Interviewer: The design is a 115-residue nanobody against a bacterial ribose-5-phosphate isomerase.

The target sequence is: MKKIFLSSDHAGYKLKELIKLHLDKKKINYTDLGPFNSESVDYPDYAHKVAKKVKTNNNHAGILVCGSGMGMNIAANRHKNIRAAQCFNLKSTKLSRLHNNANIITLGSRLLTKKTAINCVSVFLNTKFEGGRHAKRIKKI

The starting binder is: QLQLVESGGGLVQAGGSMRLSCAASRNKNILITGWHRQAPGKQRELVAKILFDYTLYADSVKGRFTISRDNTKNTVYLQMNSLKVEDTAVYYCAARIPGSPLYYWGQGTQVTVSS

Numbering runs sequentially along each chain, without an antibody scheme. How does the binder sit?

Designer: Its CDR2 loop lies against a mostly helical patch. Binder Leu51 rests on target Glu17 and Leu18, Phe52 on Lys14, Tyr54 on Leu18 and Lys114, and Leu56 on Leu21 and Lys25. Binder Lys49 touches target Leu21 and forms a salt bridge with Asp24, while framework Lys62 sits near the target's similarly charged Lys25.

In CDR3, Arg96 pairs with target Glu17, hydrogen-bonds to Tyr13 and lies near Lys20. Binder Gly99 makes a backbone hydrogen bond with target Phe36, which also supports binder Pro101. These structures and all the binding effects, however plausible, are computed rather than measured.

Interviewer: The first candidate carries N29R and P98D. Do they reduce binding?

Designer: No, they increase predicted binding, and this becomes the parent, the design that new mutations build on. Position 29 in CDR1 has no stable target contact before or after, and position 98 only grazes target Phe36 and Asn37 either way. The contacts don't explain the gain or assign it to either mutation.

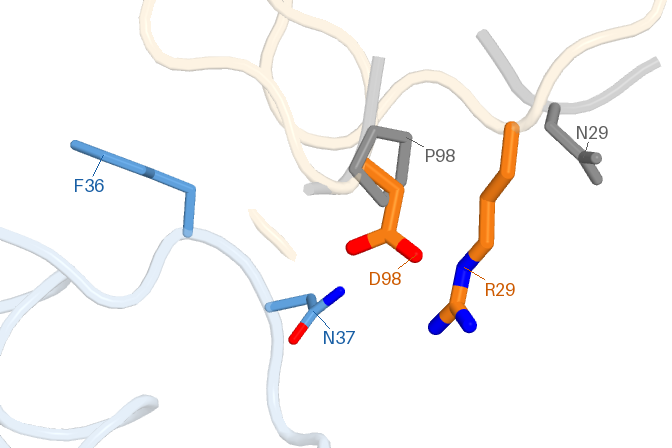
P98D and N29R, with old side chains in gray, new ones in orange, and target Phe36 and Asn37 in blue. Throughout, dashed lines are the polar contacts of just the one model drawn; a bond that most other predictions lack is treated as absent in the text.

Interviewer: Good or bad for binding: I32V with L56I?

Designer: Good, by prediction, and both carry forward. Binder Ile32 only brushes target Leu21, and Val32 has no lasting contact. Ile56 lies against target Leu21 and Lys25, as leucine does. Elsewhere, binder Leu31 now meets target Glu17, and binder Asp98 hydrogen-bonds to target Tyr13. The pair may subtly reseat the loops.

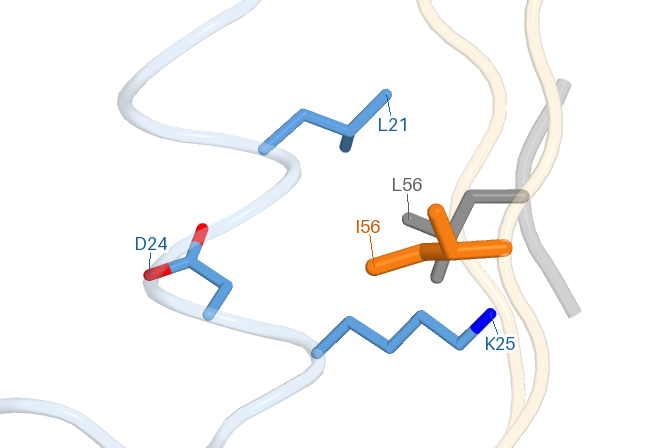
L56I beside target Leu21, Asp24 and Lys25.

Interviewer: Comment on whether Y54R with P101D favors or disfavors binding.

Designer: It disfavors predicted binding, so the parent stays. Binder Tyr54 lies against target Leu18 and Lys114, whereas arginine gives up that packing and brings a positive charge near the lysine. Asp101 still touches target Phe36, though a carboxylate is generally a poor partner for an aromatic face. Either mutation could be responsible.

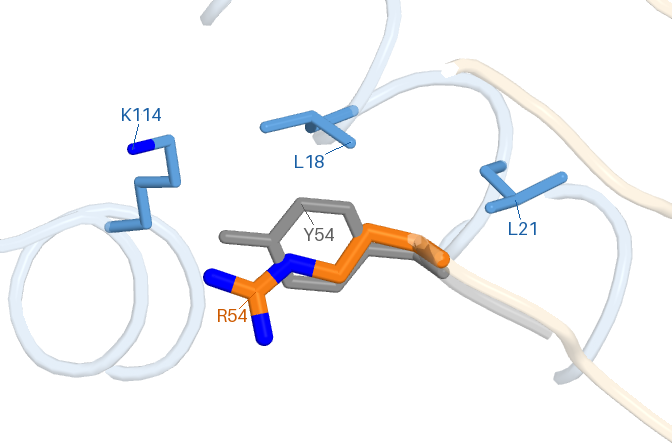
Y54R with target Leu18, Leu21 and Lys114.

Interviewer: True or false: K28V strengthens binding.

Designer: False; predicted binding is essentially unchanged. Neither lysine nor valine at this CDR1 position keeps contact with the target, which probably explains why removing the charge matters so little. The parent retains Lys28.

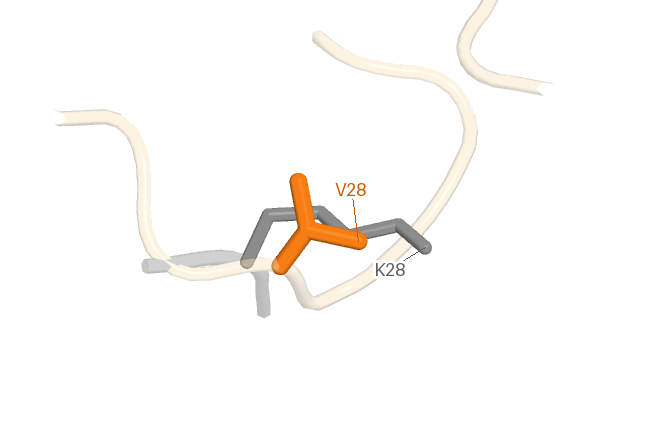
K28V, with no target residue close enough to draw.

Interviewer: Claim: the P101L candidate is a better binder than the parent. Agree or disagree?

Designer: Disagree; it is predicted to bind far worse. Binder Pro101 rests against target Phe36, but with leucine the binder has no reliable placement, so there are no new contacts to interpret. Both side chains are nonpolar, so my inference is that proline's compact ring and restricted backbone help shape CDR3 for this spot.

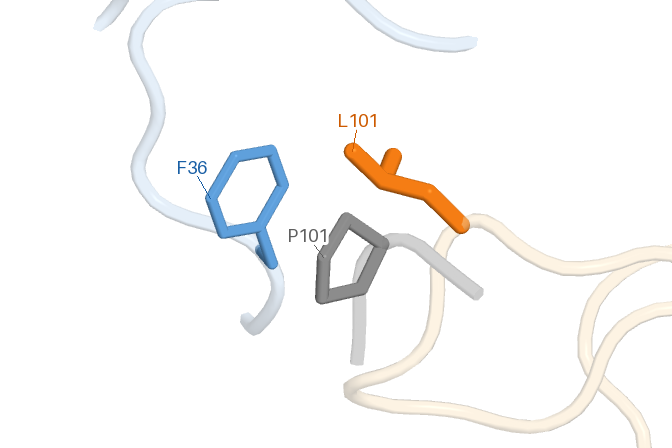
P101L with target Phe36.

Interviewer: Would one anticipate the R96Y candidate to bind less well than the parent?

Designer: Yes, much weaker binding is expected. Binder Arg96 forms a salt bridge with target Glu17, despite the target's positive Lys20 nearby. Neutral tyrosine cannot replace that charge pairing, and the modelled complex becomes uncertain. This suggests the bridge is worth more than any relief from repulsion.

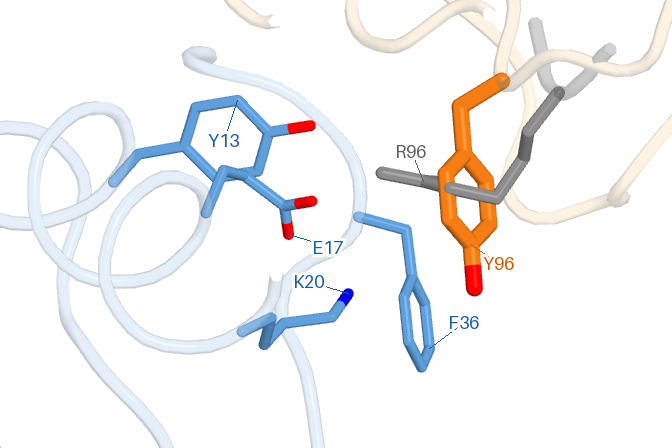
R96Y with target Tyr13, Glu17, Lys20 and Phe36.

Interviewer: Does I56L, restoring the starting residue, reduce binding?

Designer: Yes, it reduces predicted binding greatly. Both isomers touch target Leu21 and Lys25, so the contacts don't account for the drop. Isoleucine branches closer to the backbone, at the beta carbon, and that shape may fit better. This isolates the value of Ile56, at least in a binder carrying Val32.

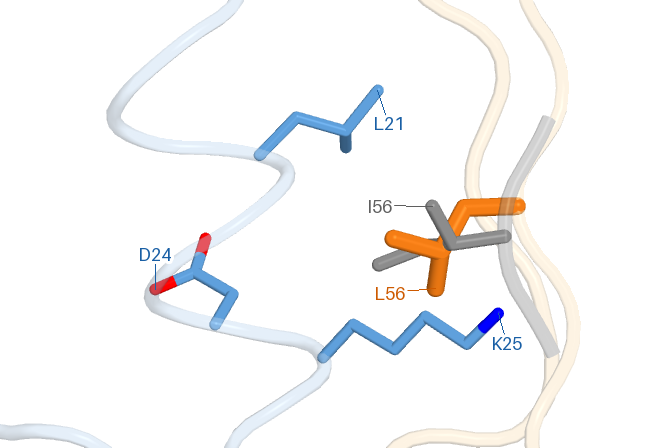
I56L beside target Leu21, Asp24 and Lys25.

Interviewer: Good or bad for binding: L51D?

Designer: Bad, with a large predicted loss. In the parent, Leu51 nestles against target Glu17, Leu18 and Leu21. With aspartate, no dependable binding arrangement emerges. It probably removes nonpolar packing while placing a negative charge beside the target's glutamate.

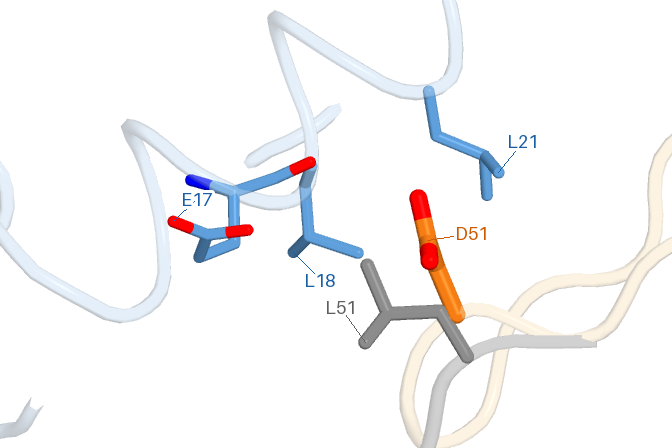
L51D laid onto the parent's pose, with target Glu17, Leu18 and Leu21.

Interviewer: Does L51I favor or disfavor binding?

Designer: It disfavors computed binding, though less than aspartate does. Ile51 keeps target Glu17 and Leu21 but loses Leu18. Binder Phe52 gains contact with target Glu17, and binder Tyr54 a hydrogen bond to target Lys114. Meanwhile, binder Leu31 leaves Glu17, and Asp98 loses its hydrogen bond to target Tyr13. Shape seems to matter here as well as hydrophobicity, and Leu51 stays.

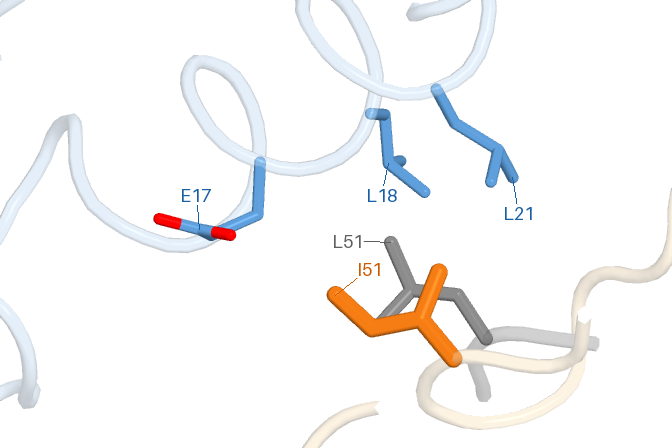
L51I with target Glu17, Leu18 and Leu21.

Interviewer: True or false: F52Y strengthens binding.

Designer: True, predicted binding improves, making this the new parent. Phe52 rests on target Lys14, while Tyr52 reaches Leu18 too. Binder Ile56 also picks up target Asp24. Tyrosine preserves the ring and adds a hydroxyl, which may suit the partly polar surroundings of a lysine, although no specific hydrogen bond appears.

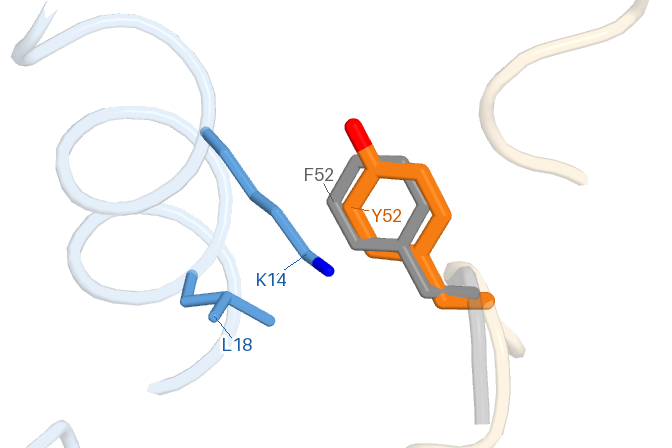
F52Y beside target Lys14 and Leu18.

Interviewer: Claim: Y52F with S100L binds better than that parent. Agree or disagree?

Designer: Disagree; it is predicted to bind worse. Here Phe52 retains both target Lys14 and Leu18, and binder position 100 only skims target Phe36 as serine or leucine. The contacts leave the loss unexplained. It fits a preference for tyrosine, but S100L could contribute.

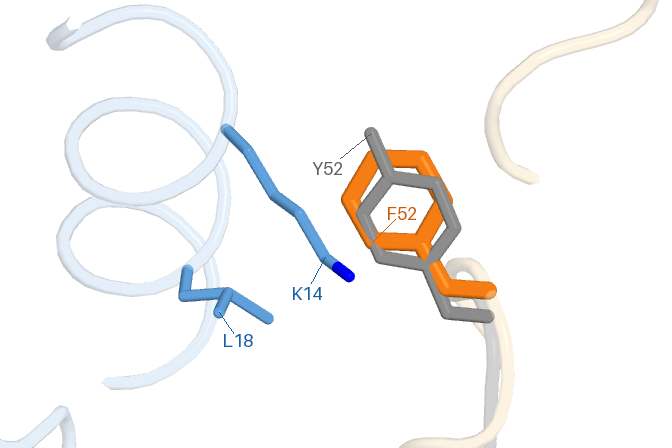
Y52F beside target Lys14 and Leu18.

Interviewer: Would one anticipate weaker binding from L31E?

Designer: Yes, weaker binding is predicted. Binder Leu31 leans on target Glu17, whereas Glu31 finds no lasting partner. Leucine can pack along a glutamate's carbon chain, but another glutamate is probably repelled. Binder Arg96 is no longer close to target Lys20, yet any relief there seems insufficient.

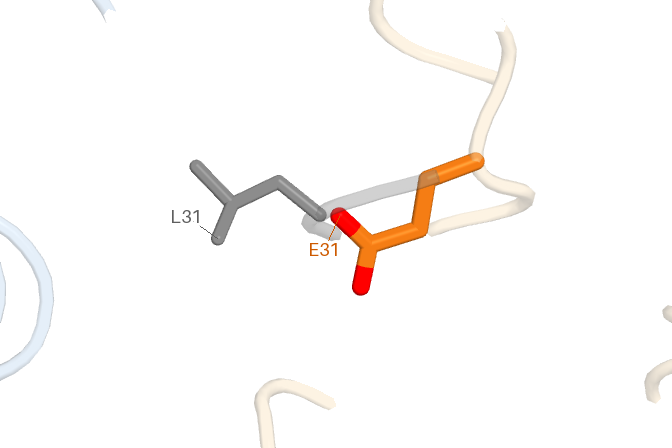
L31E, with the old binder laid onto the new pose and no target residue close enough to draw.

Interviewer: Does I56V reduce binding?

Designer: No, predicted binding holds. Val56 keeps target Leu21 and Lys25 but loses Asp24, and binder Tyr52 loses target Leu18. In exchange, binder Asp59 forms a salt bridge with target Lys25, and binder Lys62 no longer sits near that lysine. These changes may cancel, and valine shares isoleucine's beta branching. Without a gain, the parent keeps Ile56.

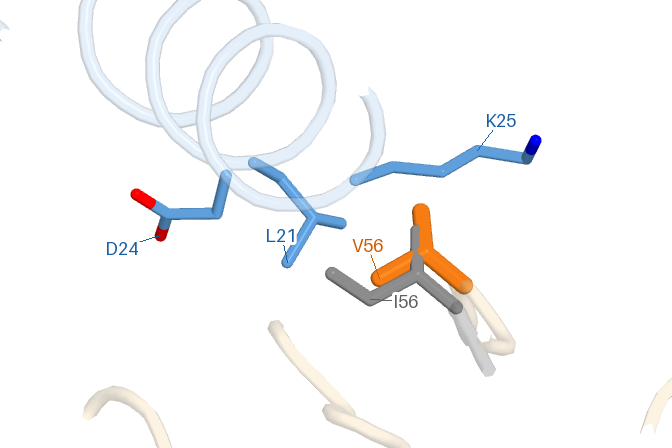
I56V beside target Leu21, Asp24 and Lys25.

Interviewer: Good or bad for binding: K49T with Y52Q?

Designer: Bad; predicted binding falls sharply. Thr49 still touches target Leu21 but lacks the salt bridge to Asp24. Gln52 keeps target Lys14 and loses Leu18. Binder Tyr54 and Ile56 also lose their packing against target Lys114 and Asp24, respectively.

New contacts join binder Leu31 to target Tyr13, Val32 to Leu21, and Asp53 to Lys114 through a salt bridge, but they don't compensate. The missing charge pair and the missing ring are both plausible causes, and this candidate cannot separate them.

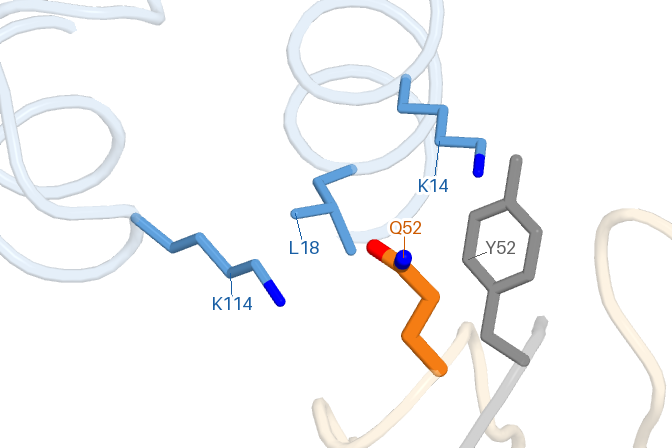
Y52Q with target Lys14, Leu18 and Lys114.

Interviewer: Comment on whether I56W favors or disfavors binding.

Designer: It strongly disfavors predicted binding. Binder Ile56 fits against target Leu21, Asp24 and Lys25, while the tryptophan candidate cannot be placed with confidence. Its large ring may be too bulky for a site that appears to prefer compact, beta-branched side chains.

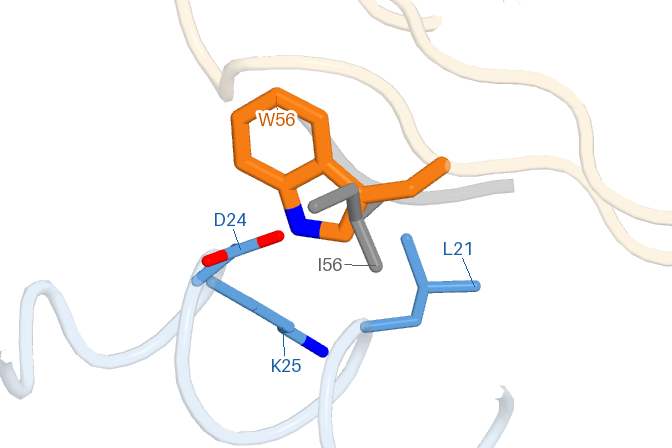
I56W with target Leu21, Asp24 and Lys25.

Interviewer: True or false: L31F with D98Y strengthens binding.

Designer: False; predicted binding gets weaker. Phe31 keeps target Glu17 and adds Tyr13. Binder Asp98 hydrogen-bonds to target Tyr13 and touches Asn37. Tyr98 loses that bond, packs against both residues, and hydrogen-bonds to the backbone and side chain of target Ser38. The added contacts don't explain a loss. Crowding by the rings or the missing Tyr13 bond might, but neither mutation is isolated.

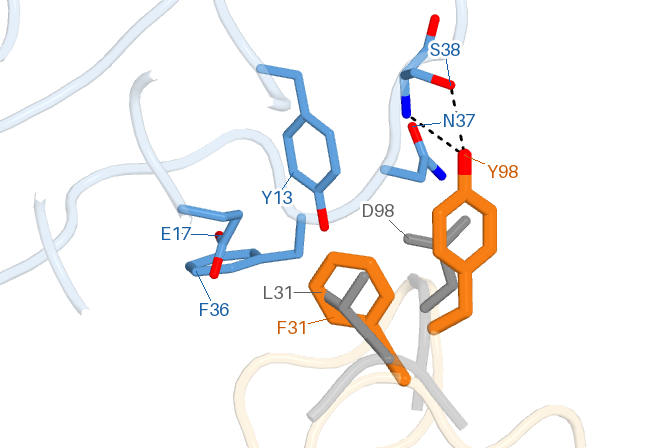
D98Y and L31F with target Tyr13, Glu17, Phe36, Asn37 and Ser38.

Interviewer: Which design comes out best overall?

Designer: The one carrying N29R, I32V, F52Y, L56I and P98D. It is predicted to bind far better than the start, with a confidently modelled interface.

Its sequence is: QLQLVESGGGLVQAGGSMRLSCAASRNKRILVTGWHRQAPGKQRELVAKILYDYTIYADSVKGRFTISRDNTKNTVYLQMNSLKVEDTAVYYCAARIDGSPLYYWGQGTQVTVSS

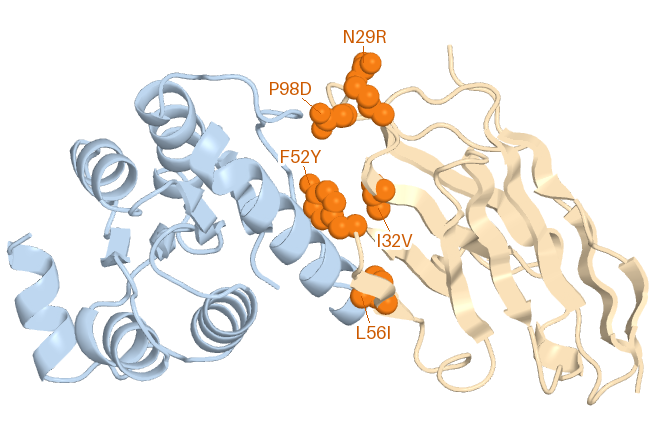
The whole final complex, with the target in pale blue, the binder in pale orange, and side chains that differ from the start as orange spheres.

Interviewer: What does this target want from a binder?

Designer: The predictions favor closely fitted CDR2 packing over target Leu18 and Leu21. On the binder, that means leucine at 51, tyrosine at 52, probably tyrosine at 54, and isoleucine or valine at 56. Around them, binder Leu31 rests on target Glu17, and framework Leu46 on target Asp24.

They also favor positive partners for those acids: binder Arg96 for Glu17 and, less certainly, Lys49 for Asp24. In CDR3, Pro101 and the Gly99 backbone hold target Phe36, while Asp98 hydrogen-bonds to target Tyr13, though its separate contribution is unknown.

The predictions argue against acids at binder positions 31 and 51, isoleucine at 51, leucine or tryptophan at 56, tyrosine at 96 and leucine at 101. Even leucine and isoleucine are not interchangeable here, since positions 51 and 56 prefer opposite isomers.